A minibinder for 2-hydroxychromene-2-carboxylate isomerase

The target is 2-hydroxychromene-2-carboxylate isomerase from Pseudomonadota, an enzyme of bacterial naphthalene breakdown. The site spans helices and adjoining loops, where aliphatic side chains lie among acidic, basic and amide groups.

Target sequence: MISIDYFMSHGSPWTFLGHGRLGELIKKFNVNLNMYPVNYGEIFPISGGLPVSKRPPQRQNLRLQELNRWSKFLNIKLNPQPKFFPSKSVLPSLIIIAAKIQKVENYFELADNIMNSLWVRNQDVDNEDVLINILNLMNLNSKKIISFAKSEECKKIFEEYTQLAIKKNVFGAPTYIINDQIYWGQDRLDFVERHLLSLN

Starting minibinder, 83 residues: QLDLQDAFREGARSPSSLARGIVLDVAAGVVPAEEVTDQMEAVRAEGYGDDVAELHRTLMQLVDRLPDPYVAELKRRLERLAV

Predicted complex (target, then binder):
């Protein structure tokens, strides 16, 4: 069974734009997905990355053009400048991790719903009540998931995933890794597919 | 802001995804329940009857999952809506 390491953040619009197609590839190739929500706030200083607000104006302008271009090309609605961006809380990442550890089958869809709330519906995903509502609408046990998400154990796992990303030379979101080959960005999913075909 | 005509014309996400978004927006107080049902009636009159019927069915399944007064008002309005 082929494995993909998937390093991601709900705060990345490129993660959001690529998440659906990644799901299709997982199903098509029967991939074992290792999904790692990670703290890019710890990764960027090591790898020379900048938060969006600290980038030069030319790069900020291009980012907005590219978000609109990719949104239209993929037919995925996205607000390039959503009301509650950047997301400042780690709680959404901790909730995704908690669902994964508790073996919630649809934790991949949970991540999609959280990102949709931020990038499409202009909801404050830093607000726990927003996250509880998402969990309840997915018919998930929000008390059990949030209790573990807030635990010291879950916070330690989040840090361990972040250190794994650093060890594996991850520097941006999303990052897909197959057999130590790194693919950075949703616009590299064509190469991810080509690699999967070569292993079949 | 909710725009059902745009959502149905473009055919983007599934009815489940659209319905979840509506319930979340109503629970957050961003979209009034009345606006949801008013738009459903308007777009049905414009030829989106099958889409509206599917949305109504999906919304009715979801509104019981959130104990929220705004969502309860949406449920009451959906129960009165002819589809």
């Amino acid at each position: 069974m082929i494995s993909i390491d998937y390093f991601m953040s709900h705060g990345s619009p490129w993660t959001f734009l690529g998440h659906g197609r990644l799901g299709e590839l997982i199903k098509k190739f029967n991939v074992n997905l290792n999904m790692y929500p990670v703290n890019y706030g710890e990764i960027f200083p090591i790898s020379g990355g900048l938060p969006v607000s600290k980038r030069p104006p030319q790069r900020q302008n291009l980012r907005l053009q590219e978000l609109n271009r990719w949104s239209k090309f993929l037919n995925i609605k996205l607000n390039p400048q959503p009301k509650f961006f950047p997301s400042k809380s780690v709680l959404p990442s901790l909730i995704i991790i908690a669902a994964k550890i508790q073996k919630v089958e649809n934790y991949f869809e949970l991540a999609d719903n959280i990102m949709n709330s931020l990038w499409v519906r202009n909801q404050d995903v830093d607000n726990e009540d927003v996250l509880i509502n998402i969990l309840n609408l997915m018919n998930l046990n929000s008390k059990k998931i949030i209790s573990f998400a807030k635990s010291e154990e879950c916070k330690k796992i989040f840090e361990e995933y972040t250190q794994l990303a650093i060890k594996k030379n991850v520097f941006g979101a999303p990052t897909y890794i197959i057999n130590d080959q790194i693919y950075w960005g949703q616009d590299r999913l064509d190469f991810v597919e080509r690699h999967l075909l070569s292993l079949n | 802001q909710l725009d059902l005509q745009d959502a149905f014309r473009e055919g983007a996400r599934s009815p489940s995804s659209l319905a979840r978004g509506i319930v979340l927006d109503v629970a957050a107080g961003v979209v009034p329940a009345e606006e949801v049902t008013d738009q459903m009636e308007a777009v049905r009159a414009e030829g989106y009857g099958d889409d509206v019927a599917e949305l109504h069915r999906t919304l009715m399944q979801l509104v019981d999952r959130l104990p929220d007064p705004y969502v309860a008002e949406l449920k009451r309005r959906l129960e009165r809506l002819a589809v």

All structures and binding changes described here are computed predictions, not experimental observations.

At the start, the binder's Arg20, Val23 and Leu24 in helix 2 and its loop residues Arg65 and Leu66 gather around the target's Leu137. Binder Asp6, Arg13 and Arg20 form salt bridges with target Lys77, Asp112 and Glu109, respectively, and binder Asp25 hydrogen-bonds to target Gln123. Each step makes a replacement in the running best, which is initially this design.

1. Leu24→Val shortens a helix 2 side chain that rests against the target's Asn133, Ile134 and Leu137. The bottom line is poorer predicted binding. The variant cannot be placed reliably on the target, so its contacts are unknown. Valine has less reach than leucine and suits a helix less well, and either could matter.

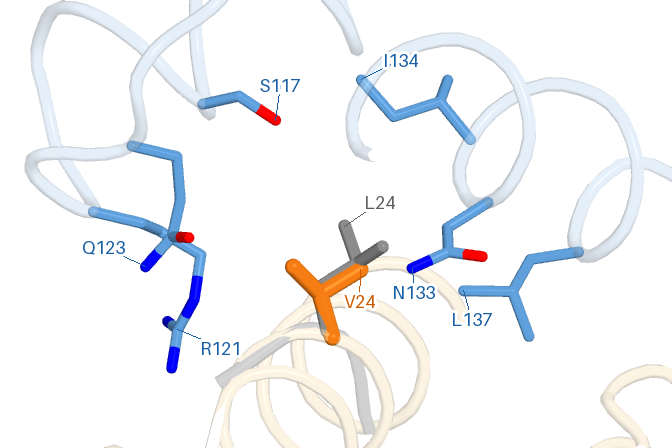
Leu24→Val near target Asn133, Ile134 and Leu137, with the old side chain gray, the new one orange and target residues blue. Here and below, any dashes link polar atoms that lie close in one sampled model; only those that persist from model to model count as bonds in the text.

2. Leu62→Trp enlarges a helix 4 residue that only grazes the target's Leu137. Given this replacement, the model expects diminished binding. No dependable bound arrangement emerges. The indole may be too bulky for its surroundings, although there are no contacts to confirm this.

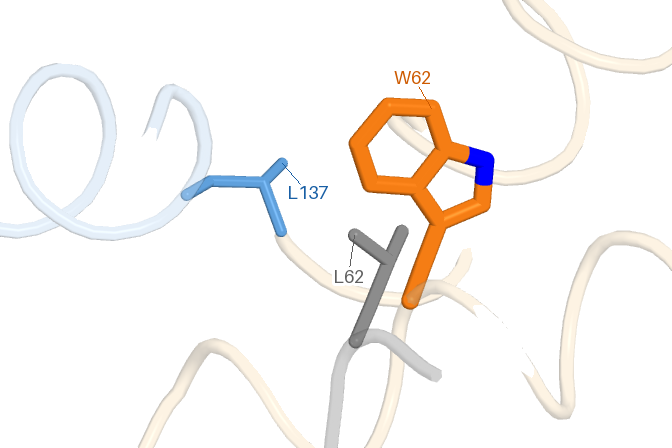
Leu62→Trp beside target Leu137.

3. Arg65→Trp alters a loop residue that lies against the target's Asn136 and Leu137 and hydrogen-bonds to the backbone of the latter. The binder carrying it is predicted to underperform the running best. Its position on the target is uncertain, but a rigid ring plausibly cannot reproduce arginine's combination of flexible packing and a hydrogen-bonding tip.

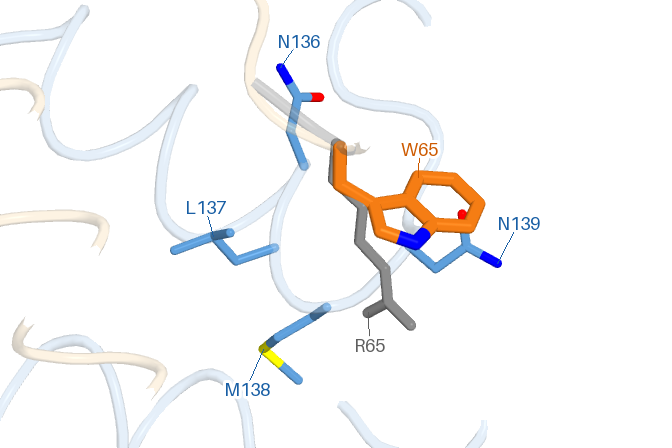
Arg65→Trp, laid onto the earlier design's pose, with target Asn136, Leu137, Met138 and Asn139.

4. Leu66→Phe puts a ring at the next loop position, where leucine touches the target's Asn133 and Leu137. By the prediction, this variant should bind less tightly than the running best. Its contacts are unresolved. Since both side chains are hydrophobic, size or shape is the likelier difficulty.

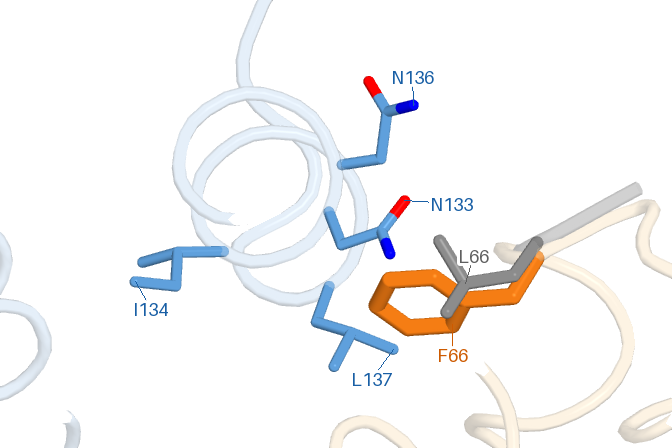
Leu66→Phe, superimposed on the earlier design's pose, near target Asn133 and Leu137.

5. Leu24→Lys introduces a charge where the binder's leucine meets the target's Asn133, Ile134 and Leu137. The binder with lysine is a weaker predicted hit, and the starting design remains the running best. The model settles on no trustworthy complex. A possible reason is the cost of drawing an ammonium group out of water and against aliphatic side chains.

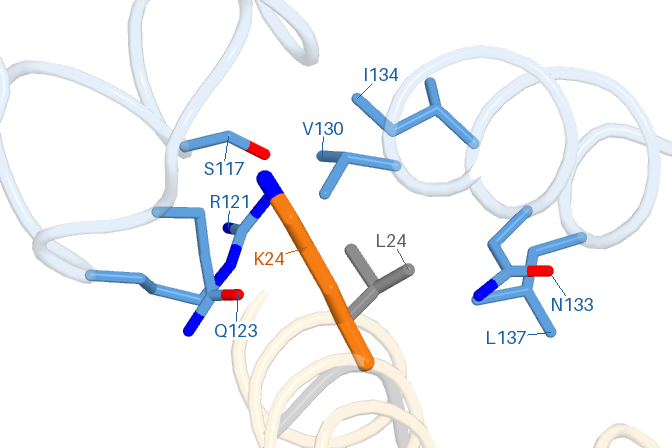
Leu24→Lys, laid onto the earlier design's pose, near target Arg121, Asn133, Ile134 and Leu137.

6. Arg20→Ala trims a helix 2 residue that pairs with the target's Glu109, hydrogen-bonds to Asn113 and leans on Leu137. The variant's computed affinity is far higher than that of the running best, and the replacement is carried forward. Ala20 sits against target Leu137 and Met138, and the binder shifts. Its Gly11 backbone gains a hydrogen bond to target Lys27, while its Ala28 and Val30 reach target Arg121 and Val120, respectively. In exchange, binder Leu24 leaves target Asn133, and target Leu137 loses its backbone hydrogen bond with binder Arg65 and its contact with binder Leu66. The long arginine, for all its polar interactions, probably holds the binder away from a better overall fit.

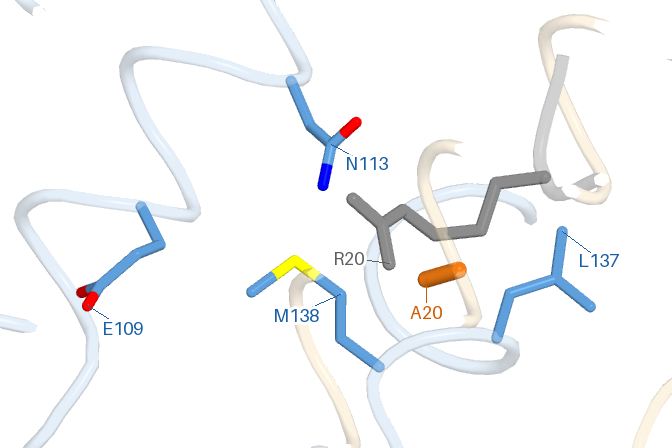
Arg20→Ala with target Glu109, Asn113, Leu137 and Met138.

7. Leu24→Trp enlarges the helix 2 leucine, which now contacts the target's Arg121, Ile134 and Leu137. The verdict is far poorer predicted binding, so leucine stays. The variant has no reliable placement. The space that accommodates leucine may simply not admit an indole.

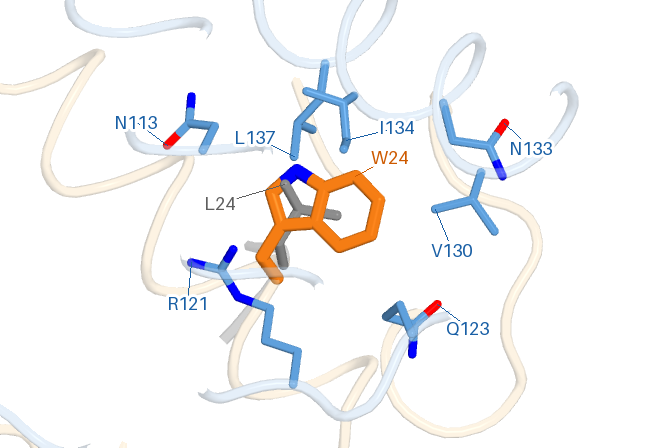
Leu24→Trp among target residues including Arg121, Ile134 and Leu137.

8. Gln1→Met changes the binder's first residue, in a loop that just brushes the target's Asn75, Ile76 and Lys77. Given this replacement, the model expects essentially unaltered binding, and glutamine is retained. Methionine lies against target Asn75, but a contact at a presumably mobile chain end seems to add little.

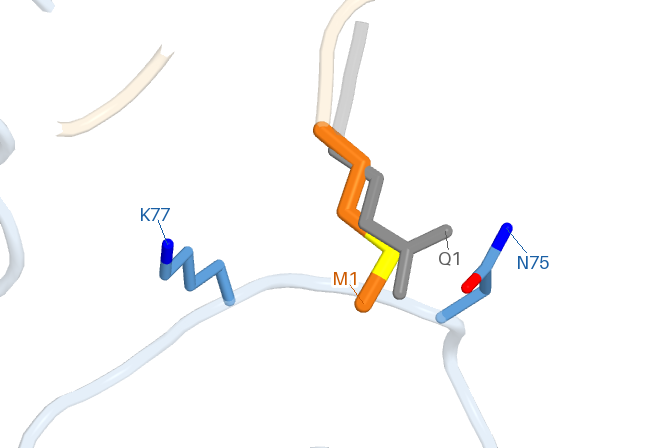
Gln1→Met beside target Asn75 and Lys77.

9. Asp6→Arg reverses a charge in helix 1, where the aspartate no longer has a stable partner on the target. The binder carrying arginine outperforms the running best in predicted binding and takes its place. Arg6 forms a salt bridge with target Glu24. Binder Ala12 also meets that glutamate, and binder Ser14 hydrogen-bonds to target Glu109 through both backbone and side chain, while binder Val23 parts from target Leu137. Complementary charge is the likely source of the gain, perhaps helped by these adjustments.

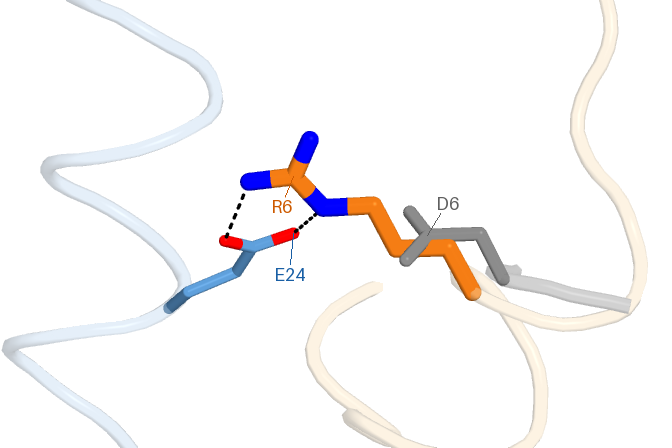
Asp6→Arg with target Glu24.

10. Leu24→Gln places an amide where the helix 2 leucine rests on the target's Arg121 and Leu137. This variant is expected to bind less tightly than the running best and is set aside. Glutamine keeps those contacts and adds hydrogen bonds to target Asn113 and Arg121, while binder Arg13 loses touch with target Glu109. The new bonds probably do not repay the cost of stripping water from the amide and giving up leucine's hydrophobic surface.

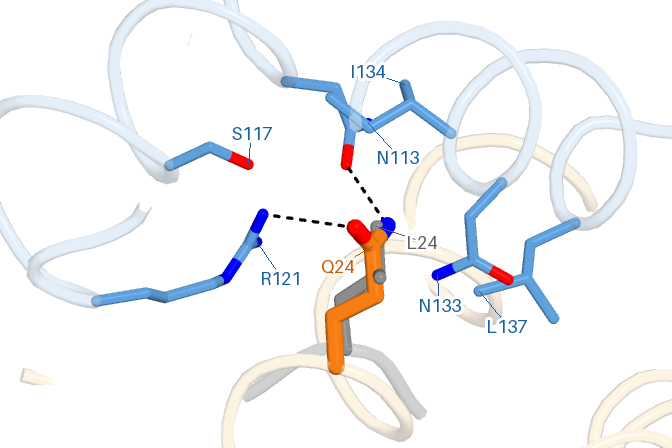
Leu24→Gln near target Asn113, Arg121 and Leu137.

11. Glu10→Thr removes a negative charge from helix 1, where the glutamate lies against the target's likewise negative Glu24. The binder with threonine is a stronger predicted hit and becomes the running best. Thr10 still touches target Glu24, so the benefit most likely comes from keeping the contact while relieving the repulsion.

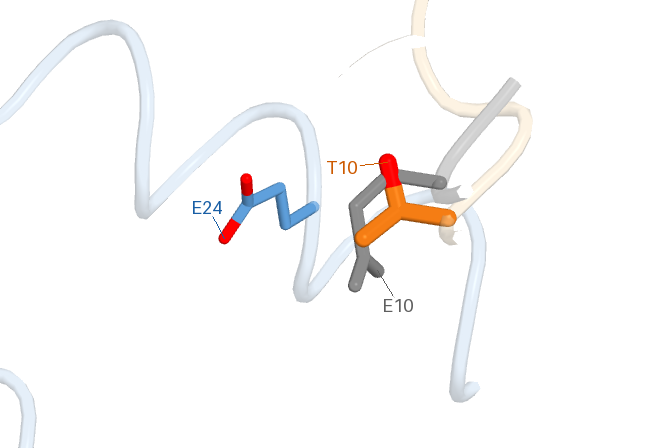
Glu10→Thr beside target Glu24.

12. Arg6→Met substitutes a long neutral side chain for the helix 1 arginine paired with the target's Glu24. The variant's modelled affinity is lower than that of the running best, so arginine stays. Methionine finds no lasting target contact, and the backbone of binder Val30 loses a hydrogen bond to target Lys77. Binder Gly11 and Arg13 regain their contacts with target Lys27 and Glu109, respectively, but these apparently cannot make up for the salt bridge.

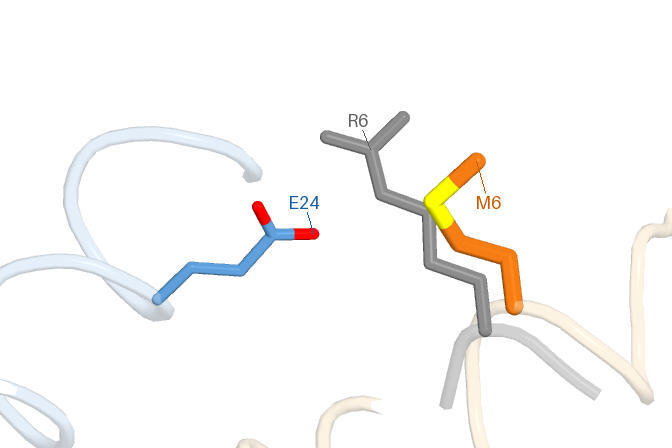
Arg6→Met with target Glu24.

13. Asp25→Gln neutralizes and lengthens a helix 2 residue that now forms a salt bridge with the target's Arg121. The result is much poorer predicted binding, and aspartate is kept. Glutamine hydrogen-bonds to target Asn116 and Arg121 and lies along the arginine, while the backbone bond from binder Val30 to target Lys77 disappears. Neutral hydrogen bonds appear to be a poor substitute for the charge pair.

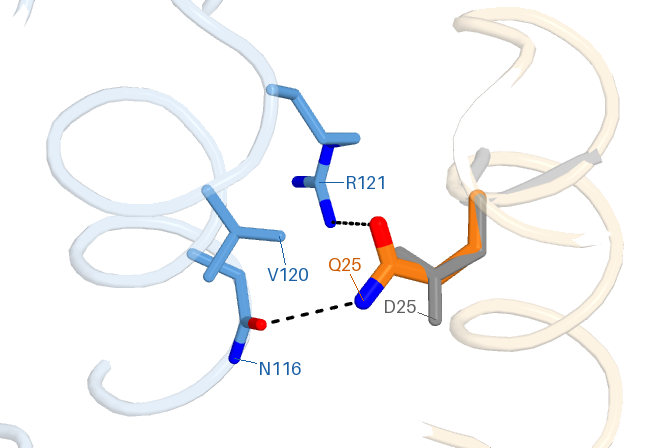
Asp25→Gln with target Asn116, Val120 and Arg121.

14. Ala12→Ser adds a hydroxyl to a loop residue touching the target's Glu24. With serine here, the model expects binding to be about the same, and the running best stands. Ser12 makes the same contact and gains no hydrogen bond to the target, which suggests that either small side chain serves.

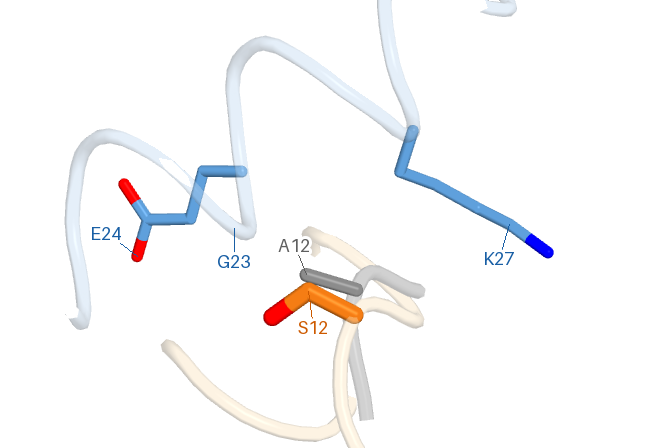
Ala12→Ser near target Gly23, Glu24 and Lys27.

15. Asp25→Phe exchanges the helix 2 carboxylate paired with the target's Arg121 for an aromatic ring. The binder carrying it falls far short of the running best in predicted binding. Phenylalanine spreads over target Asn116, Val120 and Arg121, but binder Val30 loses both its backbone bond to target Lys77 and its contact with Arg121. As with glutamine, the missing charge is the likely cause, although a larger side chain may also disturb the nearby loop.

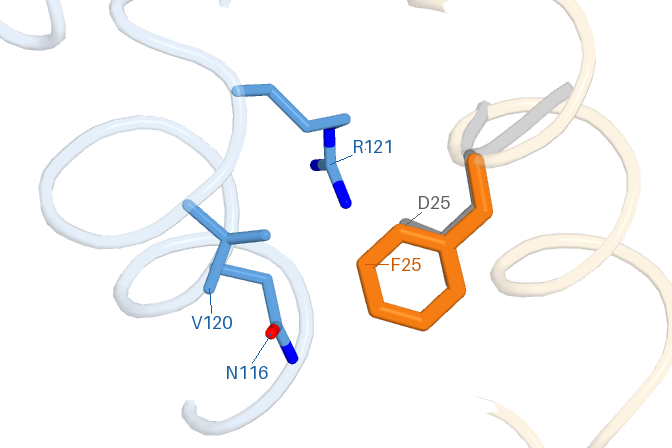
Asp25→Phe with target Asn116, Val120 and Arg121.

The best design overall carries Asp6→Arg + Glu10→Thr + Arg20→Ala. It is predicted to bind far better than the start, and its interface is modelled with confidence.

Final sequence: QLDLQRAFRTGARSPSSLAAGIVLDVAAGVVPAEEVTDQMEAVRAEGYGDDVAELHRTLMQLVDRLPDPYVAELKRRLERLAV

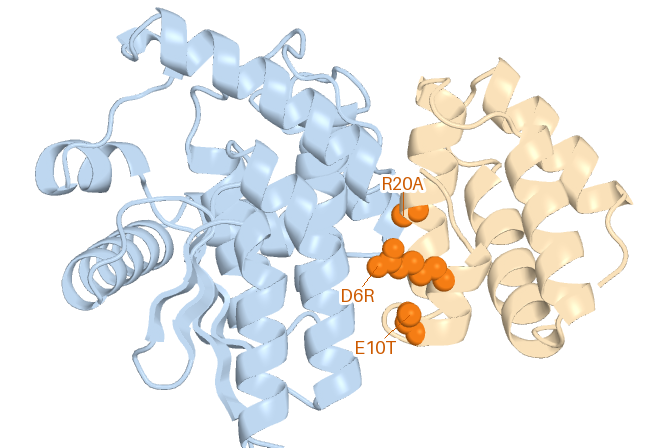
The final complex, with the target pale blue, the binder pale orange and the side chains that differ from the start as orange spheres.

The predictions favor a binder that seats helix 2 against the target's Leu137, Met138 and Arg121. Binder position 20 does much better with a small alanine than with arginine. At position 24, leucine is preferred to valine, tryptophan, lysine and glutamine, pointing to a medium-sized aliphatic side chain. Position 25 favors aspartate opposite target Arg121. Facing target Glu24, the binder does best with a positive residue at position 6 and a neutral one at position 10.

Around this core, binder Arg13 pairs with target Asp112, and binder Val30 contacts target Lys77, Val120 and Arg121, although neither position is varied here. Binder Arg65 engages target Asn136, Leu137 and Asn139. Binder positions 1 and 12 tolerate the replacements tried. The predictions argue against bulky aromatics at binder positions 24, 25, 62, 65 and 66, against acids facing target Glu24, and against trading Leu24 or Asp25 for additional neutral hydrogen bonds.